The target is an (S)-ureidoglycine aminohydrolase cupin domain-containing protein from Actinomycetota.

Target sequence: MSHPPVVASTWQSLFDRLEDWGLKPGADSGTPMTRGCVLKTWQNVETGLWECTPGGWTVEDRPDEESVIILAGRARVTDADGTVNVISEGSTVVFPRGWYGRWDVEETIVKYYVSIR

Starting nanobody, numbered sequentially rather than by an antibody scheme: EVQLVESGGGLVQAGESLRLSCAASGSIFSAAYAGWYRQPPGKQREGVAAIDEKYYTGYAESVKGRFAISKANAKNTVYLQMNSLRPEDTAVYYCKVRLGDTSYWGQGTQVTVSS

All structures and binding outcomes here are computed predictions, not laboratory measurements.

## Design 1

Q: What happens to binding when the nanobody gets Y to H at position 33, D to N at 52, T to A at 57 and G to S at 58?

A: Predicted binding weakens sharply, and no reliable pose emerges. In the starting nanobody, Y33 in CDR1 rests against target W21 and G22. In CDR2, D52 lies against target P25, T57 forms a backbone-to-backbone hydrogen bond with G26, and G58 skims L23 through G26. With all these changed together, no single mutation can be blamed.

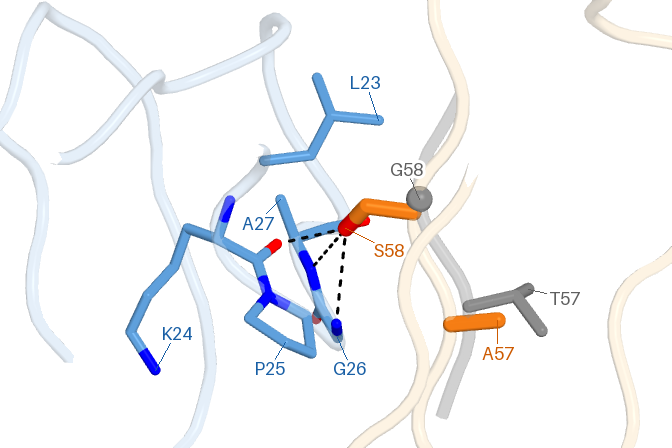
G to S at 58 and T to A at 57 near target L23 through A27, with old side chains gray, new ones orange and target residues blue. Here and below, any dashes link polar atoms that lie close in one sampled model; the description keeps to bonds found in a majority of the models.

## Design 2

Q: If D to K at position 52 is made alone, is the result a stronger or weaker binder?

A: Much weaker, by prediction, with no dependable pose. The short, negative aspartate beside target P25 gives way to a long, positive lysine. Either the extra length or the reversed charge could be the trouble.

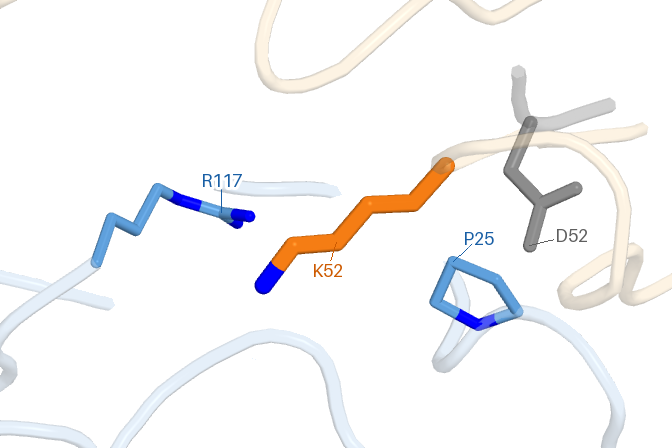
D to K at 52, with target P25 and R117.

## Design 3

Q: Is binding impaired by D to A at position 101?

A: Not at all; it is predicted to improve. This CDR3 residue sits against target V38 both before and after. Valine offers a carboxylate no polar partner, so alanine's methyl group is probably the more comfortable neighbor. This design becomes the current lead.

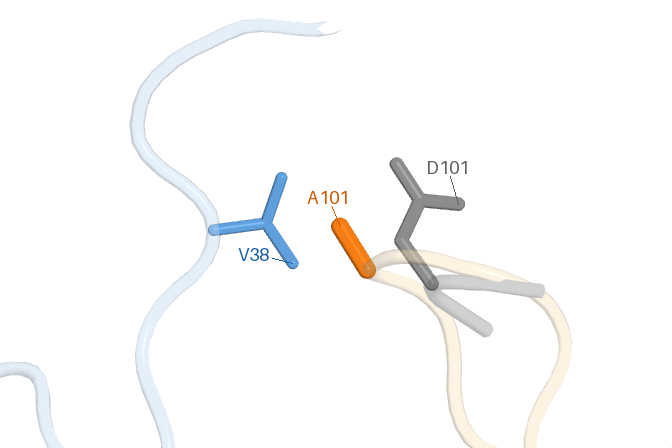
D to A at 101, beside target V38.

## Design 4

Q: What does T to L at position 57 do to binding?

A: It weakens predicted binding. The backbone hydrogen bond to target G26 survives, but the nanobody's framework residue E61 loses its hydrogen bond to target T31. Leucine is larger than threonine and branches farther from the backbone, so it may nudge this stretch of the nanobody. The current lead keeps T57.

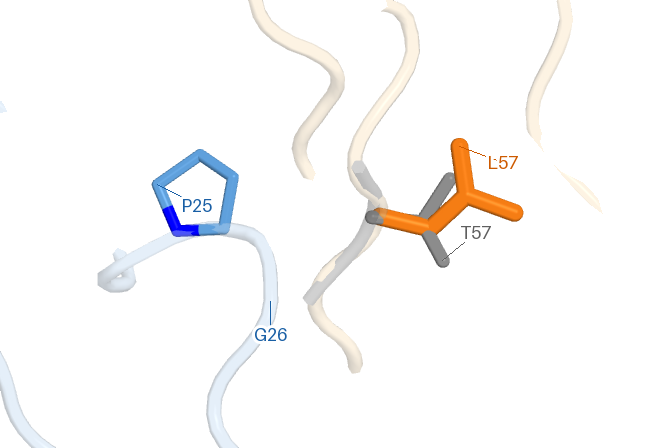
T to L at 57, with target P25 and G26.

## Design 5

Q: Would Y to W at position 33 make a stronger or weaker binder?

A: Stronger, in the prediction. Tryptophan keeps tyrosine's contact with target W21 and G22, extends it to P25, and adds hydrogen bonding to the backbone of W21 and L23. Glycine leaves the target's main chain accessible here, which plausibly suits a broad, flat ring. W33 joins A101 in the current lead.

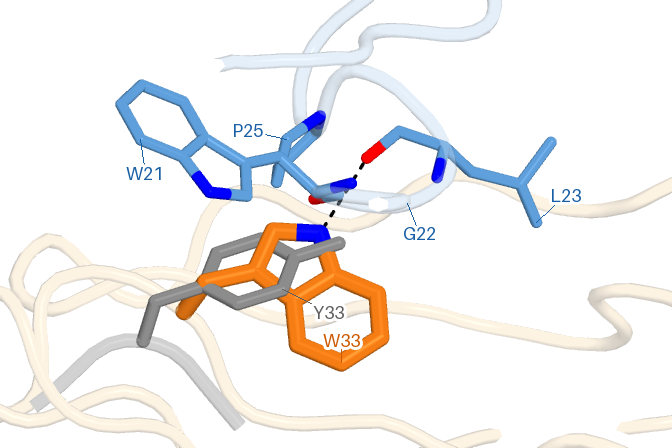
Y to W at 33, against target W21, G22, L23 and P25.

## Design 6

Q: Is binding impaired by D to E at position 52?

A: Yes, it is predicted to be severely impaired. Glutamate still lies against target P25 and even gains a salt bridge with K24, so the contacts do not explain the drop. Since the charge is unchanged, aspartate's shorter reach seems to matter. D52 stays.

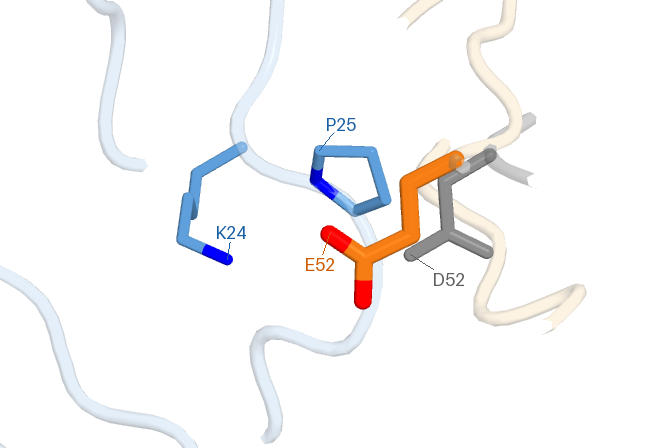
D to E at 52, with target K24 and P25.

## Design 7

Q: What do D to S at position 52, T to V at 57, R to W at 98 and S to A at 103 do to binding?

A: They greatly weaken predicted binding and leave the pose uncertain. In the current lead, D52 and T57 meet target P25 and G26. In CDR3, R98 lies against target W21, while S103 has no lasting contact. Losing D52 is a reasonable suspect given the earlier single mutations, but the others may contribute.

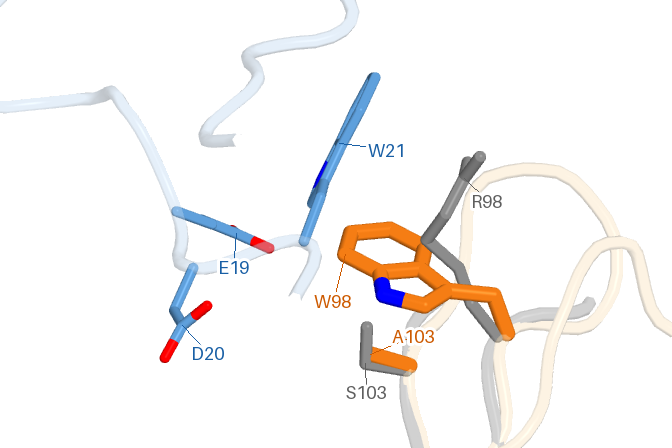
R to W at 98 and S to A at 103, overlaid on the earlier design's pose near target E19, D20 and W21.

## Design 8

Q: With I to K at position 51, is the nanobody a stronger or weaker binder?

A: Weaker, as modelled. Either residue only grazes target P25, but nearby K54 in CDR2 loses its hydrogen bonding to the backbone of target E60 and D61. Isoleucine here commonly faces into a nanobody's fold, so a charged replacement may unsettle the loop. The mutation is dropped.

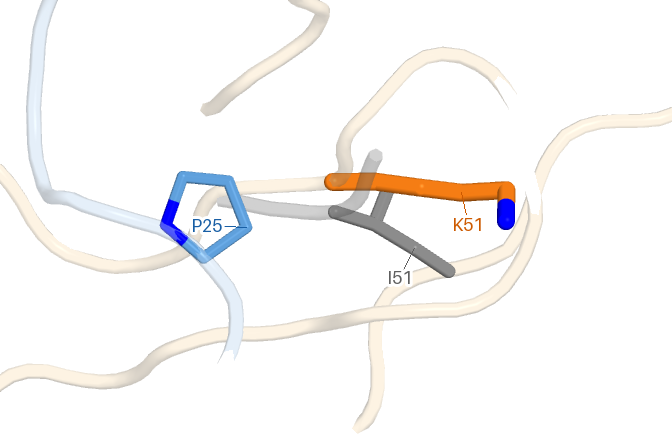
I to K at 51, near target P25.

## Design 9

Q: Is binding impaired by G to S at position 100?

A: No, predicted binding is preserved. Glycine at this CDR3 position has no consistent contact with the target, and serine just brushes target E46. The small side chain appears to fit without adding much, and the current lead is unchanged.

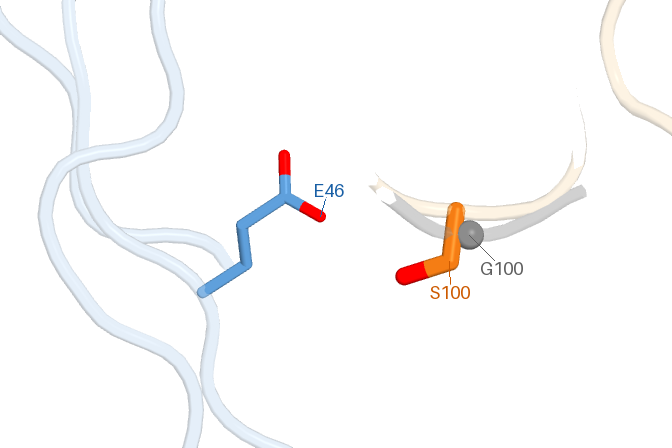
G to S at 100, near target E46.

## Design 10

Q: What does Y to T at position 56 do to binding?

A: It lowers predicted binding. In CDR2, tyrosine covers target P25 and G26 and hydrogen-bonds to E60, whereas threonine retains only the P25 contact. Both carry a hydroxyl, but it probably takes the long aromatic side chain to cover the loop and also reach the glutamate. Y56 stays.

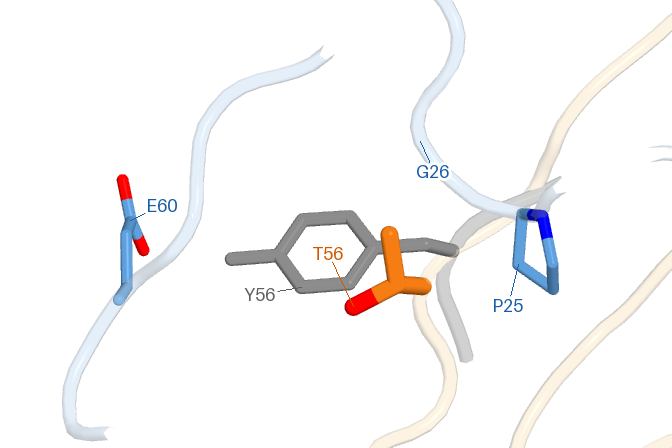
Y to T at 56, with target P25, G26 and E60.

## Design 11

Q: If W to F at position 33, D to L at 52, Y to N at 56 and Y to F at 59 are combined, is the binder stronger or weaker?

A: Far weaker by prediction, with no trustworthy pose. In the current lead, W33, D52 and Y56 all meet target P25, while Y59 in CDR2 lightly touches target L23 and T31. Phenylalanine lacks tryptophan's hydrogen-bond donor, leucine lacks aspartate's charge, and asparagine lacks tyrosine's ring. Any of these losses could matter, and they cannot be separated here.

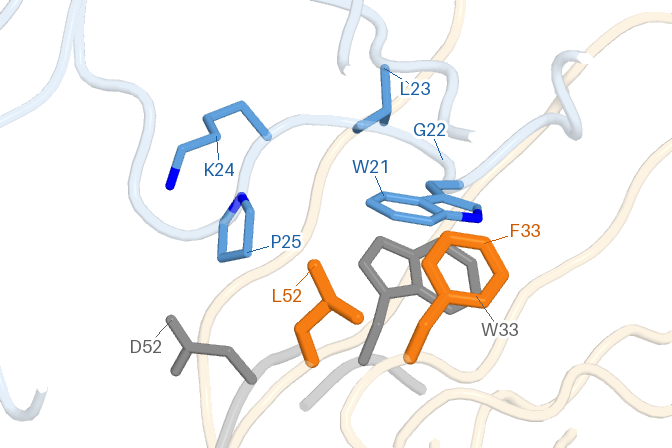
W to F at 33 and D to L at 52, with target W21 through P25.

## Design 12

Q: Is binding impaired by A to L at position 101?

A: Yes, the predicted loss is large. Leucine keeps the contact with target V38 and reaches T41 too, but the nanobody's K54 loses its hydrogen bond to the backbone of target D61. The extra bulk may shift how the whole nanobody sits. With alanine ahead of both aspartate and leucine, this site seems to suit something small as well as nonpolar, and A101 stays.

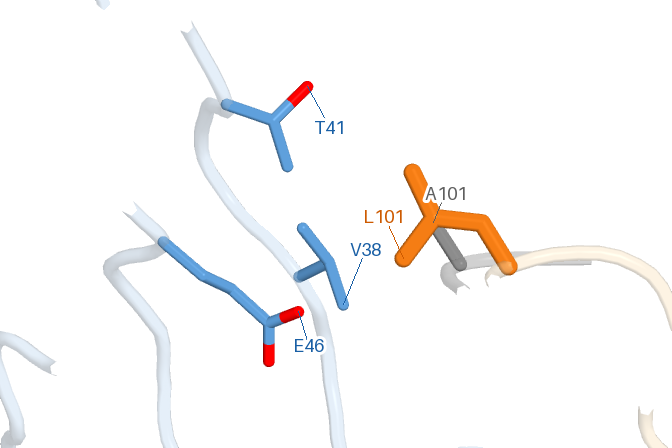
A to L at 101, with target V38, T41 and E46.

## Design 13

Q: What do D to Y at position 52, G to F at 58, Y to R at 59 and S to G at 103 do to binding?

A: Predicted binding falls steeply, and the complex has no convincing pose. Large rings replace D52, beside target P25, and G58, which skirts L23 through G26, so crowding is plausible. Y59 has only slight contact to lose, and S103 nothing steady. The cause is not isolated, and none of these mutations is kept.

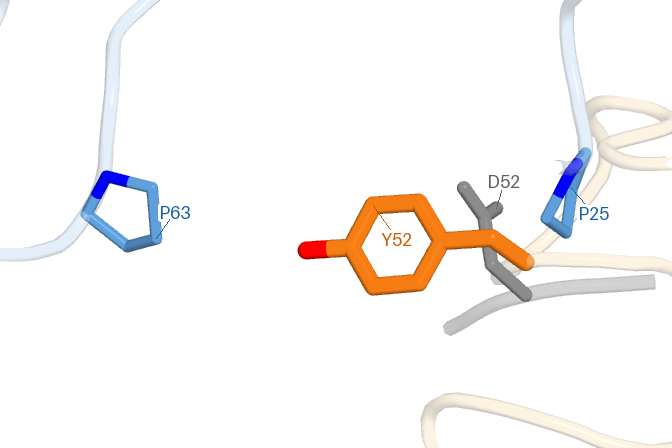
D to Y at 52, overlaid on the earlier design's pose with target P25 and P63.

## Design 14

Q: Would A to K at position 32, K to Y at 54, G to A at 58 and G to S at 100 give a stronger or weaker binder?

A: Stronger, according to the prediction. Position 54 trades lysine's hydrogen bonding with the backbone of target E60 and D61 for tyrosine's contact with P63, and aromatic rings often pair well with proline. S100 now hydrogen-bonds to target E46, while A58 only skims L23 through P25.

In CDR1, where A32 had no steady contact, K32 brings a positive charge near target R117, which is normally unfavorable. However, the nanobody's unchanged E53 gains a salt bridge with that arginine. No one mutation can take the credit, and S100 alone made little difference earlier. All four enter the current lead.

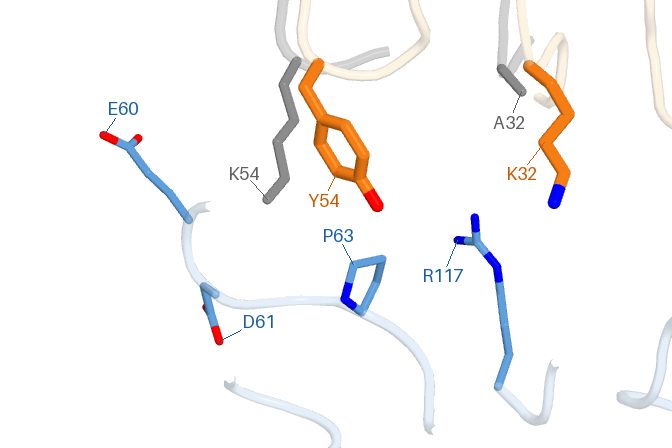
K to Y at 54 and A to K at 32, with target E60, D61, P63 and R117.

## Design 15

Q: Is binding impaired by K to L at position 96?

A: Yes, heavily, as computed. K96 in CDR3 hydrogen-bonds to the backbone of target D20, whereas leucine has no side-chain donor and hardly reaches that residue. Elsewhere, the nanobody's Y37 gains a hydrogen bond to the backbone of target G22, and A58 settles against L23. These apparently cannot make up for the lysine, which stays.

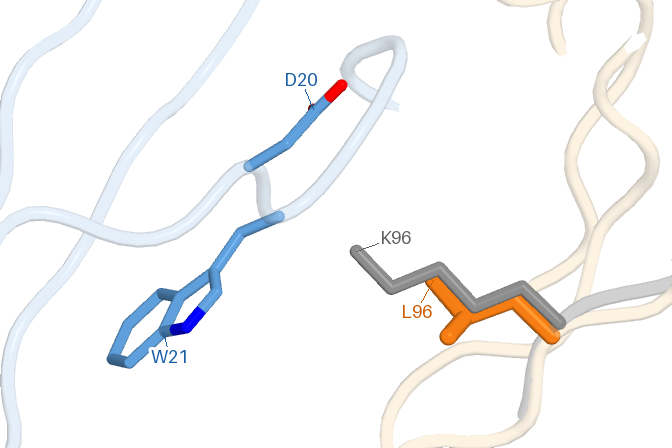
K to L at 96, with target D20 and W21.

## Design 16

Q: What does T to I at position 57 do to binding?

A: Nothing notable; predicted binding holds steady, as does the backbone hydrogen bond with target G26. Isoleucine, like threonine, branches right next to the backbone, which may explain why it is tolerated where leucine was not. The current lead keeps T57.

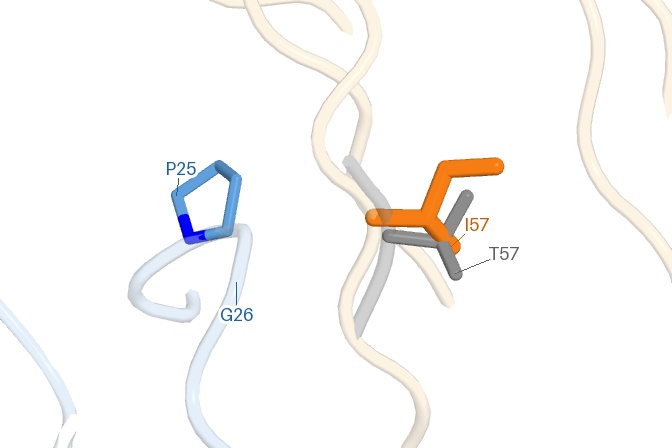
T to I at 57, with target P25 and G26.

## The best design

Design 14 is the best overall, with a confidently modelled interface and far better predicted binding than the start. It carries A to K at 32, Y to W at 33, K to Y at 54, G to A at 58, G to S at 100 and D to A at 101.

Final sequence: EVQLVESGGGLVQAGESLRLSCAASGSIFSAKWAGWYRQPPGKQREGVAAIDEYYYTAYAESVKGRFAISKANAKNTVYLQMNSLRPEDTAVYYCKVRLSATSYWGQGTQVTVSS

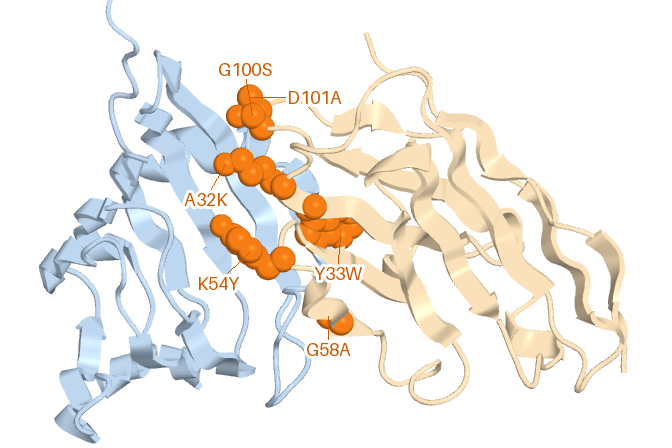
The whole final complex, with the target pale blue, the nanobody pale orange and side chains that differ from the start as orange spheres.

## What this target wants

The predictions favor a nanobody built around target D20 through G26. They prefer tryptophan's broad ring at 33, over W21 through P25, and tyrosine at 56, spanning P25, G26 and E60. They favor short, acidic D52 beside P25 and lysine at 96 to bond with the D20 backbone. Position 57 binds through its backbone and accepts threonine or isoleucine, while 101 does best with a small nonpolar side chain against V38.

The nanobody's framework Y37 and CDR3 R98 also meet target D20 and W21, respectively, though neither is tested alone. At the edges, E53 pairs with target R117, Y54 rests on P63 and S100 bonds to E46, but these contacts are favored only as a group.

The predictions argue against replacing D52, putting lysine at 51, shortening 56 to threonine, or placing leucine at 57, 96 or 101. Extra contacts are not enough on their own, since E52 and L101 each add to the interface while predicted binding falls sharply.